# Substitutions in a nanobody against NADH-quinone oxidoreductase

The binder covered a largely hydrophobic surface of an NADH-quinone oxidoreductase from Bacillota. Loops near the end of the target chain supplied leucines, a proline and aromatic rings, beside a helix and a strand, while a glutamate and an arginine added charge. All structures and binding outcomes described here were computed rather than measured.

Target sequence: MESNQVMKQIKEKYQQVEILDNHLLVPETDIKAVMKELRDAYGYNVLSNETAVDYQEYFEVIYNICRVPEGDMINIKVKIDREKAEIPSVVDIWPSAGWQEREIFDLLGIRFTDHPDMRRILLEDDFEGHPLRRDFKWVGGRD

Starting nanobody: EVQLVESGGGLVQAGGSLRLSCVASGIDFERALLAWYRQPPGNERDWVATIYKEMSSEADSVKGRFTVSRDNAKNTLYLQMNSLEPEDTATYYCWDMLRNIWGQGTLVTVSS

Co-folded model of the target and the binder:
């Protein structure tokens, strides 16, 4: 089944999912169920990348998942409330999400619920703020 | 030894463009958390942009006009500055946030 047909099947089951150009836009409330189905029913066995963007009004979490050996990819985007800044972790689906979600937490302050080890991985624990946020302010803490 | 060296600053007319470069040595550039800051005359340093791998962000005051980028093959961080305004006049610094190392700065002057 081609990836565009997979996306249509997902939208048929999850009516609040949108198909845009070359990606799925998935509500936060459906993301864990959608991603588990993509892995288990459609064979998307690799998370090749997980990133995020601060659009000021909201955060967007972006996933690229692949089928190996087939080699096709689906791009998934989830908009989340900037103030709450929470989304379910997918580490139980793809273990490689573990360190990528910690990088996003460290740099943007998005918390991944049910993540087994949600703490900074790049910056020191006492570093103030999240340097990929658009409202990041330098507080001076260096010589 | 770890060094960051900025270049590309100068005098430019309002509405013009400049591209700043920051060449890094002695670091694992691909895994670096890098930022641009600027210090206007007589003022505190202001954040301009941050980049980590393919993730980047620019301050609201420069969004749409400034773009941060990197070339890992050249160990170089870039700041493309378009539609420059006199309030963009500042010394621009690159910063390796994980190693807490600053460059010496490059002066940008935007005349009206």
């Amino acid at each position: 089944m081609e990836s565009n047909q997979v996306m249509k099947q997902i939208k048929e089951k999850y009516q609040q999912v949108e198909i845009l150009d070359n990606h799925l836009l998935v509500p936060e409330t459906d993301i864990k169920a959608v991603m588990k189905e993509l892995r288990d029913a459609y064979g998307y066995n690799v998370l090749s990348n997980e990133t995020a963007v601060d659009y000021q009004e909201y955060f967007e979490v972006i996933y690229n998942i692949c089928r190996v050996p087939e080699g096709d990819m689906i791009n998934i985007k989830v908009k989340i409330d900037r103030e709450k800044a929470e989304i379910p972790s997918v580490v139980d689906i793809w273990p490689s999400a573990g360190w990528q979600e910690r990088e996003i937490f460290d740099l943007l302050g998005i918390r991944f619920t049910d993540h087994p080890d949600m703490r900074r991985i790049l910056l020191e624990d006492d570093f103030e703020g999240h340097p990929l946020r658009r409202d990041f302010k330098w507080v001076g803490g260096r010589d | 030894e770890v060094q960051l060296v900025e270049s590309g600053g100068g005098l430019v007319q309002a509405g013009g463009s400049l591209r700043l470069s920051c060449v890094a040595s002695g670091i694992d550039f691909e895994r670096a958390l890098l930022a641009w800051y600027r210090q206007p005359p007589g003022n505190e340093r202001d954040w301009v942009a941050t980049i980590y791998k393919e993730m980047s962000s620019e301050a609201d005051s420069v969004k749409g006009r400034f773009t941060v980028s990197r070339d890992n093959a050249k160990n170089t961080l870039y700041l493309q500055m378009n539609s420059l305004e006199p309030e963009d006049t500042a010394t621009y610094y690159c910063w390796d946030m994980l190693r807490n190392i600053w460059g010496q700065g490059t002066l940008v002057t935007v005349s009206s």

Residues are numbered sequentially along each chain, not by an antibody scheme. In the starting model, the nanobody met the target through its three binding loops, CDR1 to CDR3, and the adjoining framework. Each trial was made on the best design so far and compared with it.

Trial 1. For L33M, predicted binding to the target was far lower. Leu33 in the binder's CDR1 had rested against target Leu107 and Leu123, but with methionine the nanobody could not be placed reliably. A compact, branched side chain may have suited these leucines better than a longer, flexible one. Leu33 was kept.

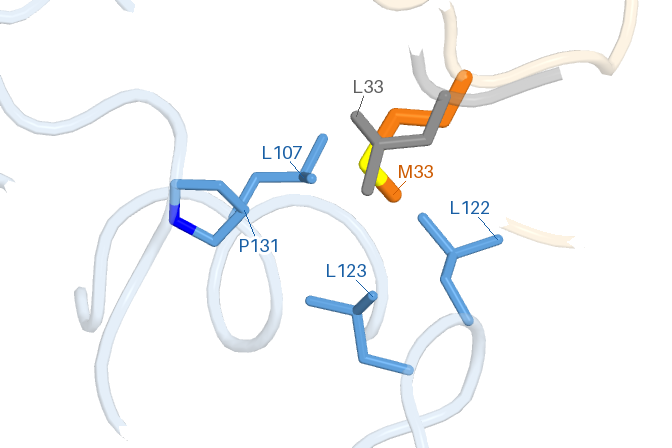
L33M near target Leu107, Leu122, Leu123 and Pro131, with the old side chain in gray, the new one in orange and target residues in blue. Throughout, dashed lines are the polar contacts of just the one model drawn; the discussion ignores those that don't recur across predictions.

Trial 2. The computed effect of T50I on binding was negative. Thr50 in CDR2 had hydrogen-bonded to the backbone of target Pro131 while lying against Pro131 and Leu132. Isoleucine preserved the packing but had no hydroxyl for the bond. In the framework, Arg45 also lost contact with target Trp138, and Trp47 with target Arg134 and Phe136. Any of these losses could have contributed, and the substitution was dropped.

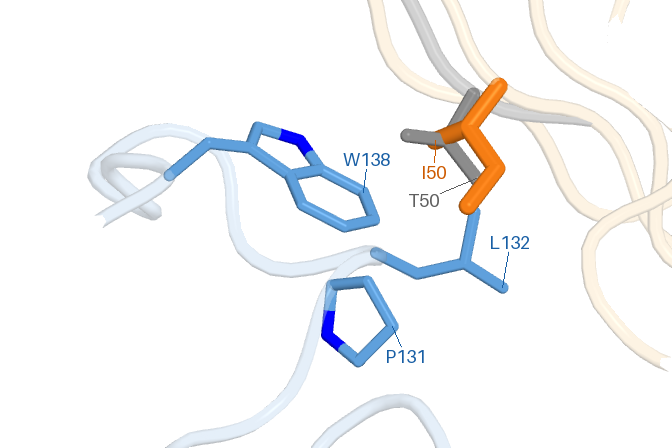
T50I with target Pro131, Leu132 and Trp138.

Trial 3. Against the target, M55L+L98Y made for a far worse predicted binder. Met55 in CDR2 had touched target Thr51 and Leu132, and Leu98 in CDR3 had met target Leu122 and Leu123. The variant gave no trustworthy model of the complex. Either the branched leucine or the bulky tyrosine might have fitted poorly, and neither was retained.

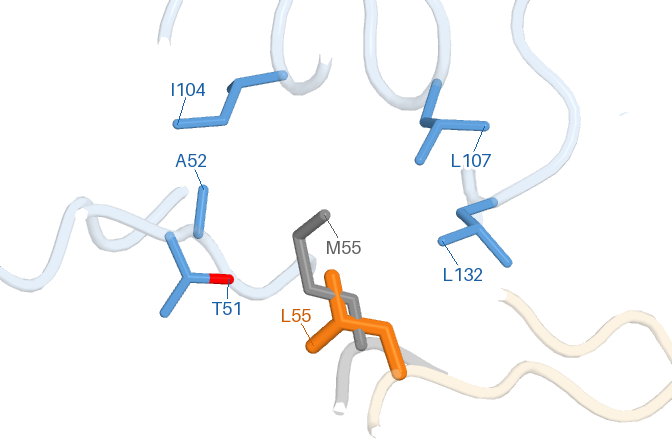
M55L with target Thr51, Ala52, Ile104, Leu107 and Leu132.

Trial 4. Relative to the best design so far, K53Y+E58D was predicted to disfavor complex formation. Lys53 in CDR2 had formed a salt bridge with target Glu103, whereas tyrosine found no lasting partner. In the same loop, Asp58 gained a salt bridge with target Arg134, which Glu58 had only grazed. The new charge pair apparently did not compensate for the lost one, and both substitutions were discarded.

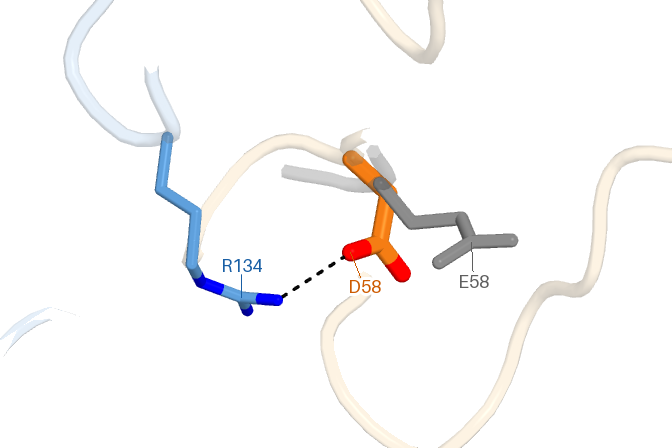
E58D beside target Arg134.

Trial 5. The CDR2 substitution E54T left modelled binding about as it was. Glu54 had hydrogen-bonded to target Asn49 and leaned on Thr51, while the shorter threonine scarcely reached either. These contacts with the target's strand therefore seemed to contribute little, as often happens when water competes for a polar group. The starting design remained in place.

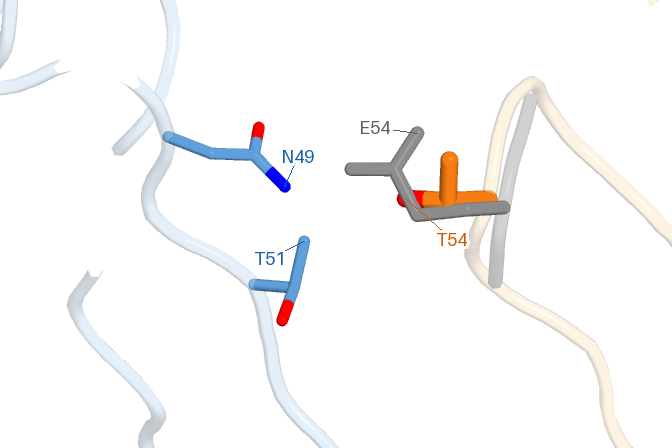
E54T with target Asn49 and Thr51.

Trial 6. S57G was computed to be unfavorable for binding. Ser57 in CDR2 had sat against target Leu132 and hydrogen-bonded to its backbone, but glycine made only glancing contact. The lost bond and packing probably mattered, and glycine may also have loosened the loop. Serine was kept.

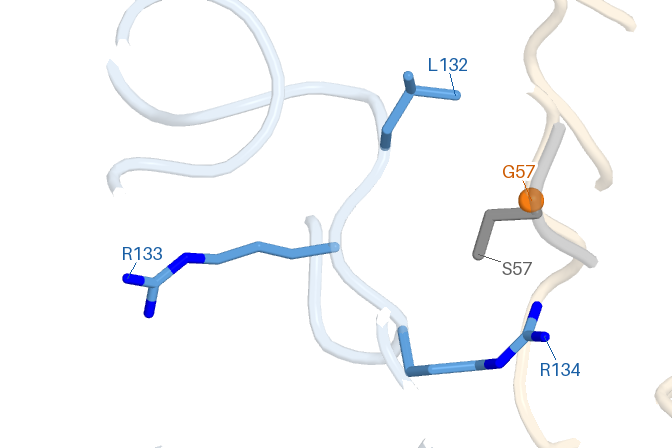
S57G with target Leu132, Arg133 and Arg134.

Trial 7. For Y52M, expected binding was much lower. Tyr52 in CDR2 had hydrogen-bonded to target Glu103 and nestled against Glu103, Leu107 and Leu122. With methionine, no dependable binding arrangement emerged. Tyrosine offers a flat ring to leucines and a hydroxyl to a carboxylate, a combination that methionine presumably could not replace. The substitution was rejected.

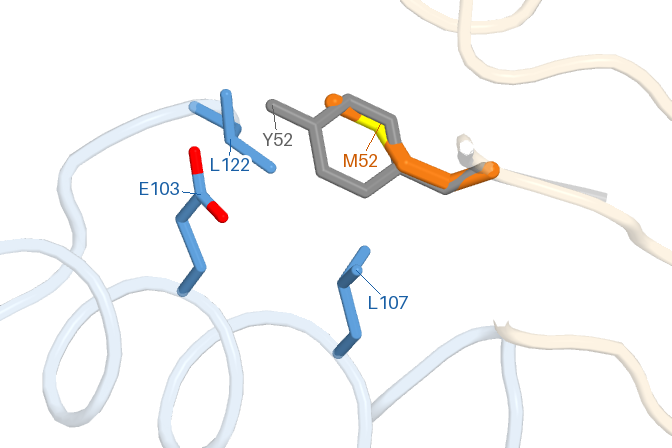
Y52M with target Glu103, Leu107 and Leu122.

Trial 8. The predicted effect of Y52M+W95D+L98Y on binding was strongly negative. The nanobody's position became uncertain, so no new contacts could be assigned. Y52M had already done comparable damage alone and could have accounted for the result. Any further cost was hidden, whether from a charged aspartate where Trp95 of CDR3 had met target Trp138 or from tyrosine at binder position 98. None was carried forward.

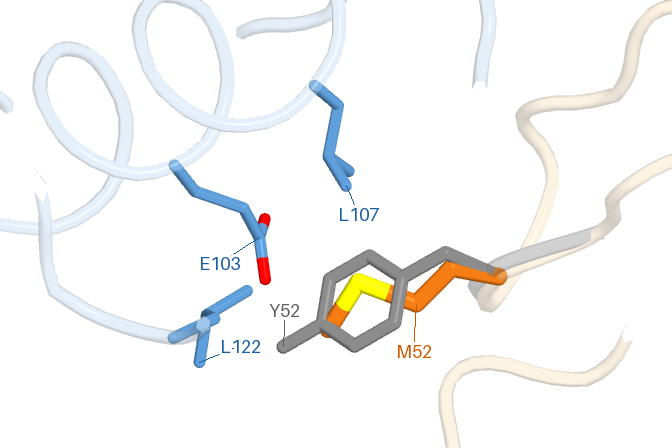
The Y52M site in this variant, with target Glu103, Leu107 and Leu122.

Trial 9. Against the target, E58D+M97I made for an essentially unchanged binder in the predictions. Binder Asp58 again formed a salt bridge with target Arg134. In CDR3, Ile97 kept methionine's contacts with target Phe127 and Pro131 but lost Phe136. A gain and a loss may have cancelled, or both may have been small. The pair was not adopted.

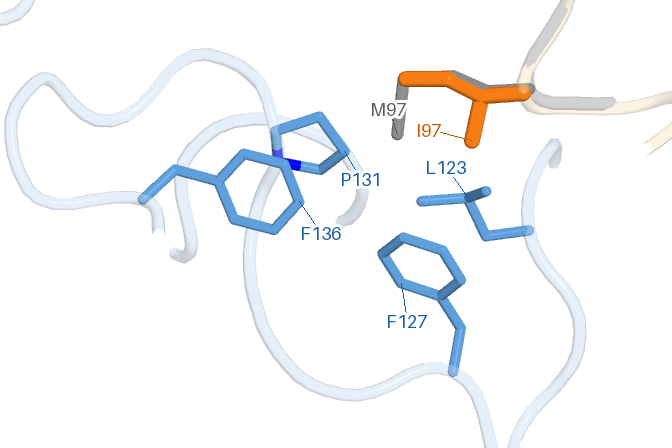
M97I with target Leu123, Phe127, Pro131 and Phe136.

Trial 10. Relative to the best design so far, L33F+S56T was computed to disfavor complex formation severely. No credible bound structure was obtained. Ser56 in CDR2 had only brushed target Leu132, so suspicion fell more on phenylalanine, perhaps too large for the space beside target Leu107 and Leu123. The trial did not separate the substitutions, however, and both were dropped.

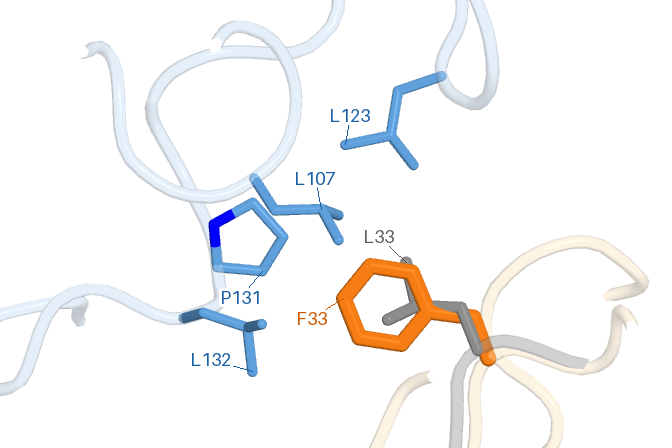
L33F with target Leu107, Leu123, Pro131 and Leu132.

Trial 11. Spread across all three CDRs, L33Q+M55Y+W95I greatly weakened predicted binding. The binder now offered a polar amide to target Leu107 and Leu123, a bulky ring to Thr51 and Leu132, and a smaller aliphatic group to Trp138. The complex could not be modelled with confidence, and no single substitution could be blamed. All were set aside.

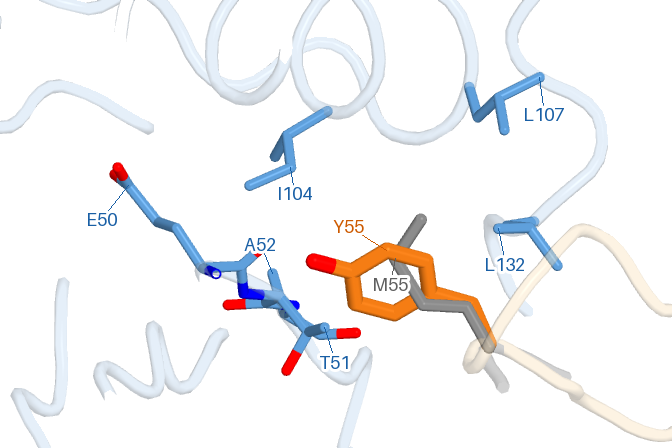
M55Y, with the variant laid onto the earlier design's pose, near target Thr51, Ala52, Ile104, Leu107 and Leu132.

Trial 12. L33K was highly unfavorable for modelled binding. The nanobody again had no well-defined position on the target. Burying a charge against target Leu107 and Leu123 would probably be costly, but uncharged methionine had also fared badly, suggesting that leucine's shape mattered along with its hydrophobicity. The starting design was still the best design so far.

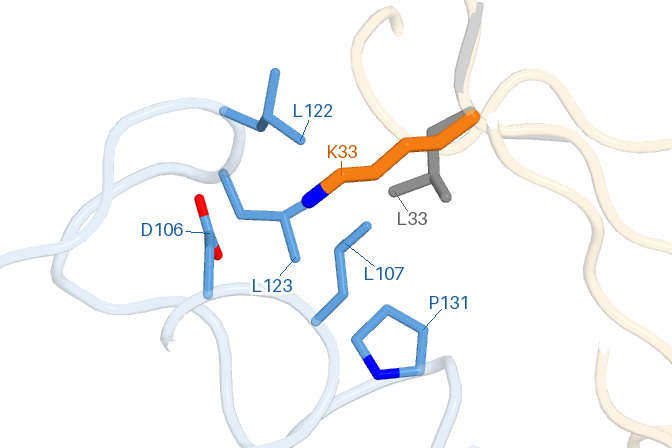
L33K, with the variant superimposed on the earlier design's pose, near target Asp106, Leu107, Leu122, Leu123 and Pro131.

Trial 13. For E54S+S57T+L98I, predicted binding was higher. Binder Thr57 preserved serine's packing and backbone hydrogen bond with target Leu132 and also reached Arg134. Binder Ser54 gave up the hydrogen bond to target Asn49, and Ile98 held on to target Leu122 but not Leu123. Threonine's extra methyl group offered a plausible explanation, although no substitution was isolated. All three were carried forward.

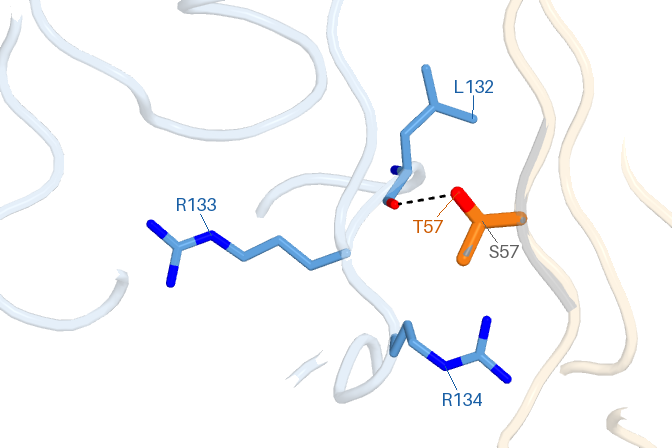
S57T with target Leu132, Arg133 and Arg134.

Trial 14. On this new background, the computed effect of T50I was negative. Binder Ile50 touched target Phe136 as well as Pro131 and Leu132, but the hydrogen bond to the Pro131 backbone disappeared, and binder Met97 lost its own contact with Phe136. The added packing seemed insufficient to repay those losses in this setting, so Thr50 stayed.

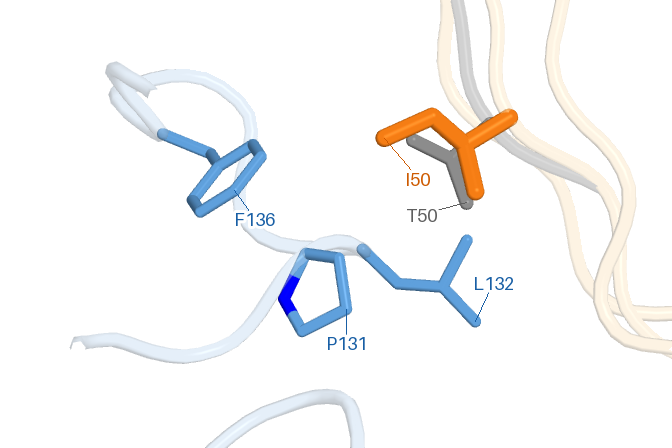
T50I with target Pro131, Leu132 and Phe136.

Trial 15. Against the target, S56A made for a binder of about the same predicted strength. Both serine and alanine at this CDR2 position lay at the fringe of target Leu132, so the hydroxyl probably did little at the interface. The substitution was not retained.

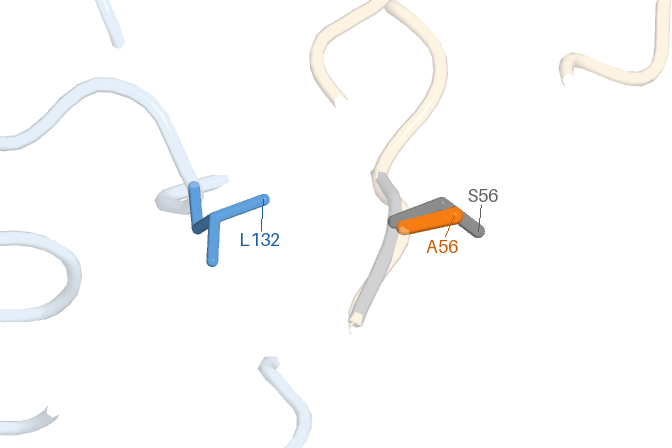
S56A beside target Leu132.

Trial 16. Relative to the best design so far, W95F was predicted to favor complex formation. Phenylalanine in CDR3 lay against target Trp138, as tryptophan had, while binder Met97 lost contact with target Phe127. The smaller ring may have fitted more comfortably, but the contacts did not explain the gain. W95F was carried forward.

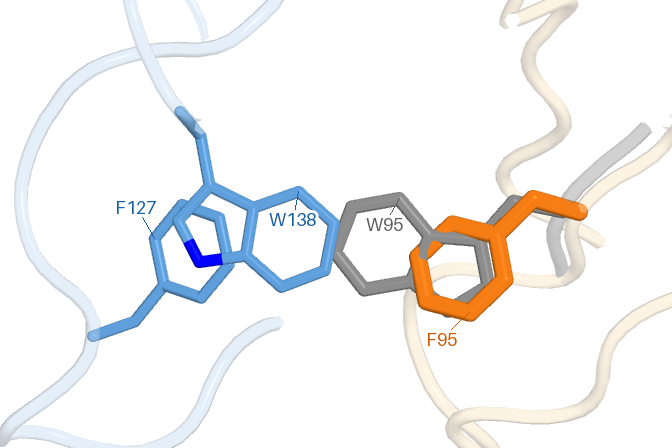
W95F with target Phe127 and Trp138.

Trial 17. The paired CDR2 and CDR3 substitutions T50I+M97L strengthened predicted binding. Binder Ile50 again gave up the hydrogen bond to target Pro131 and reached Phe136, while binder Leu97 kept Pro131 and released Phe136. In the framework, Trp47 gained a hydrogen bond to the backbone of target Phe136, and Trp102 lost contact with target Trp138. Since T50I alone had twice been detrimental, its effect may have depended on Leu97 or the recently acquired Phe95. Alternatively, M97L, never tested alone, may have outweighed a continuing cost. Both were kept.

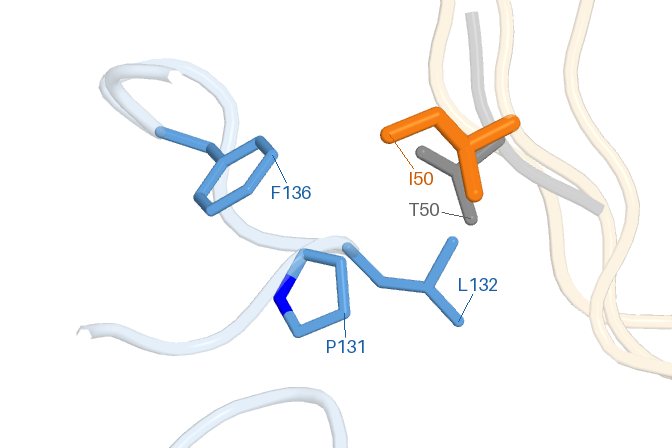
The T50I site in this variant, with target Pro131, Leu132 and Phe136.

The best design overall carried T50I+E54S+S57T+W95F+M97L+L98I. It was predicted to bind far better than the starting nanobody, and its interface was modelled with confidence.

Final nanobody: EVQLVESGGGLVQAGGSLRLSCVASGIDFERALLAWYRQPPGNERDWVAIIYKSMSTEADSVKGRFTVSRDNAKNTLYLQMNSLEPEDTATYYCFDLIRNIWGQGTLVTVSS

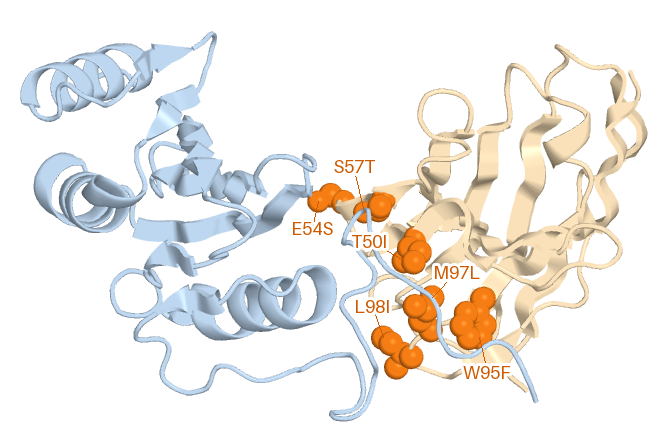
The whole final complex, with the target in pale blue, the binder in pale orange and side chains that differ from the start as orange spheres.

For this target, the predictions favored a binder with leucine at position 33 against target Leu107 and Leu123, and with tyrosine at 52 and lysine at 53 engaging target Glu103. Binder Met55 covered target Thr51, Ala52 and Leu132, although its replacements were tested only in combinations. Position 57 appeared to need a small hydroxyl-bearing side chain, such as threonine, at the backbone of target Leu132. Phenylalanine was preferred to tryptophan at binder position 95, facing target Trp138. The unvaried framework residues Tyr37, Trp47 and Asp60 met target Trp138, Phe136 and Arg134, respectively.

Around target Pro131 and Leu122, the predictions favored aliphatic side chains at binder positions 50, 97 and 98, but isoleucine at 50 succeeded only alongside Phe95 and Leu97. In the other backgrounds tested, threonine and its hydrogen bond did better. Binder positions 54 and 56 tolerated small residues, and an added salt bridge from position 58 brought no evident benefit. The changes to avoid, by these predictions, were replacing Leu33 or Tyr52, placing glycine at 57 and, less certainly, giving up the charge of Lys53.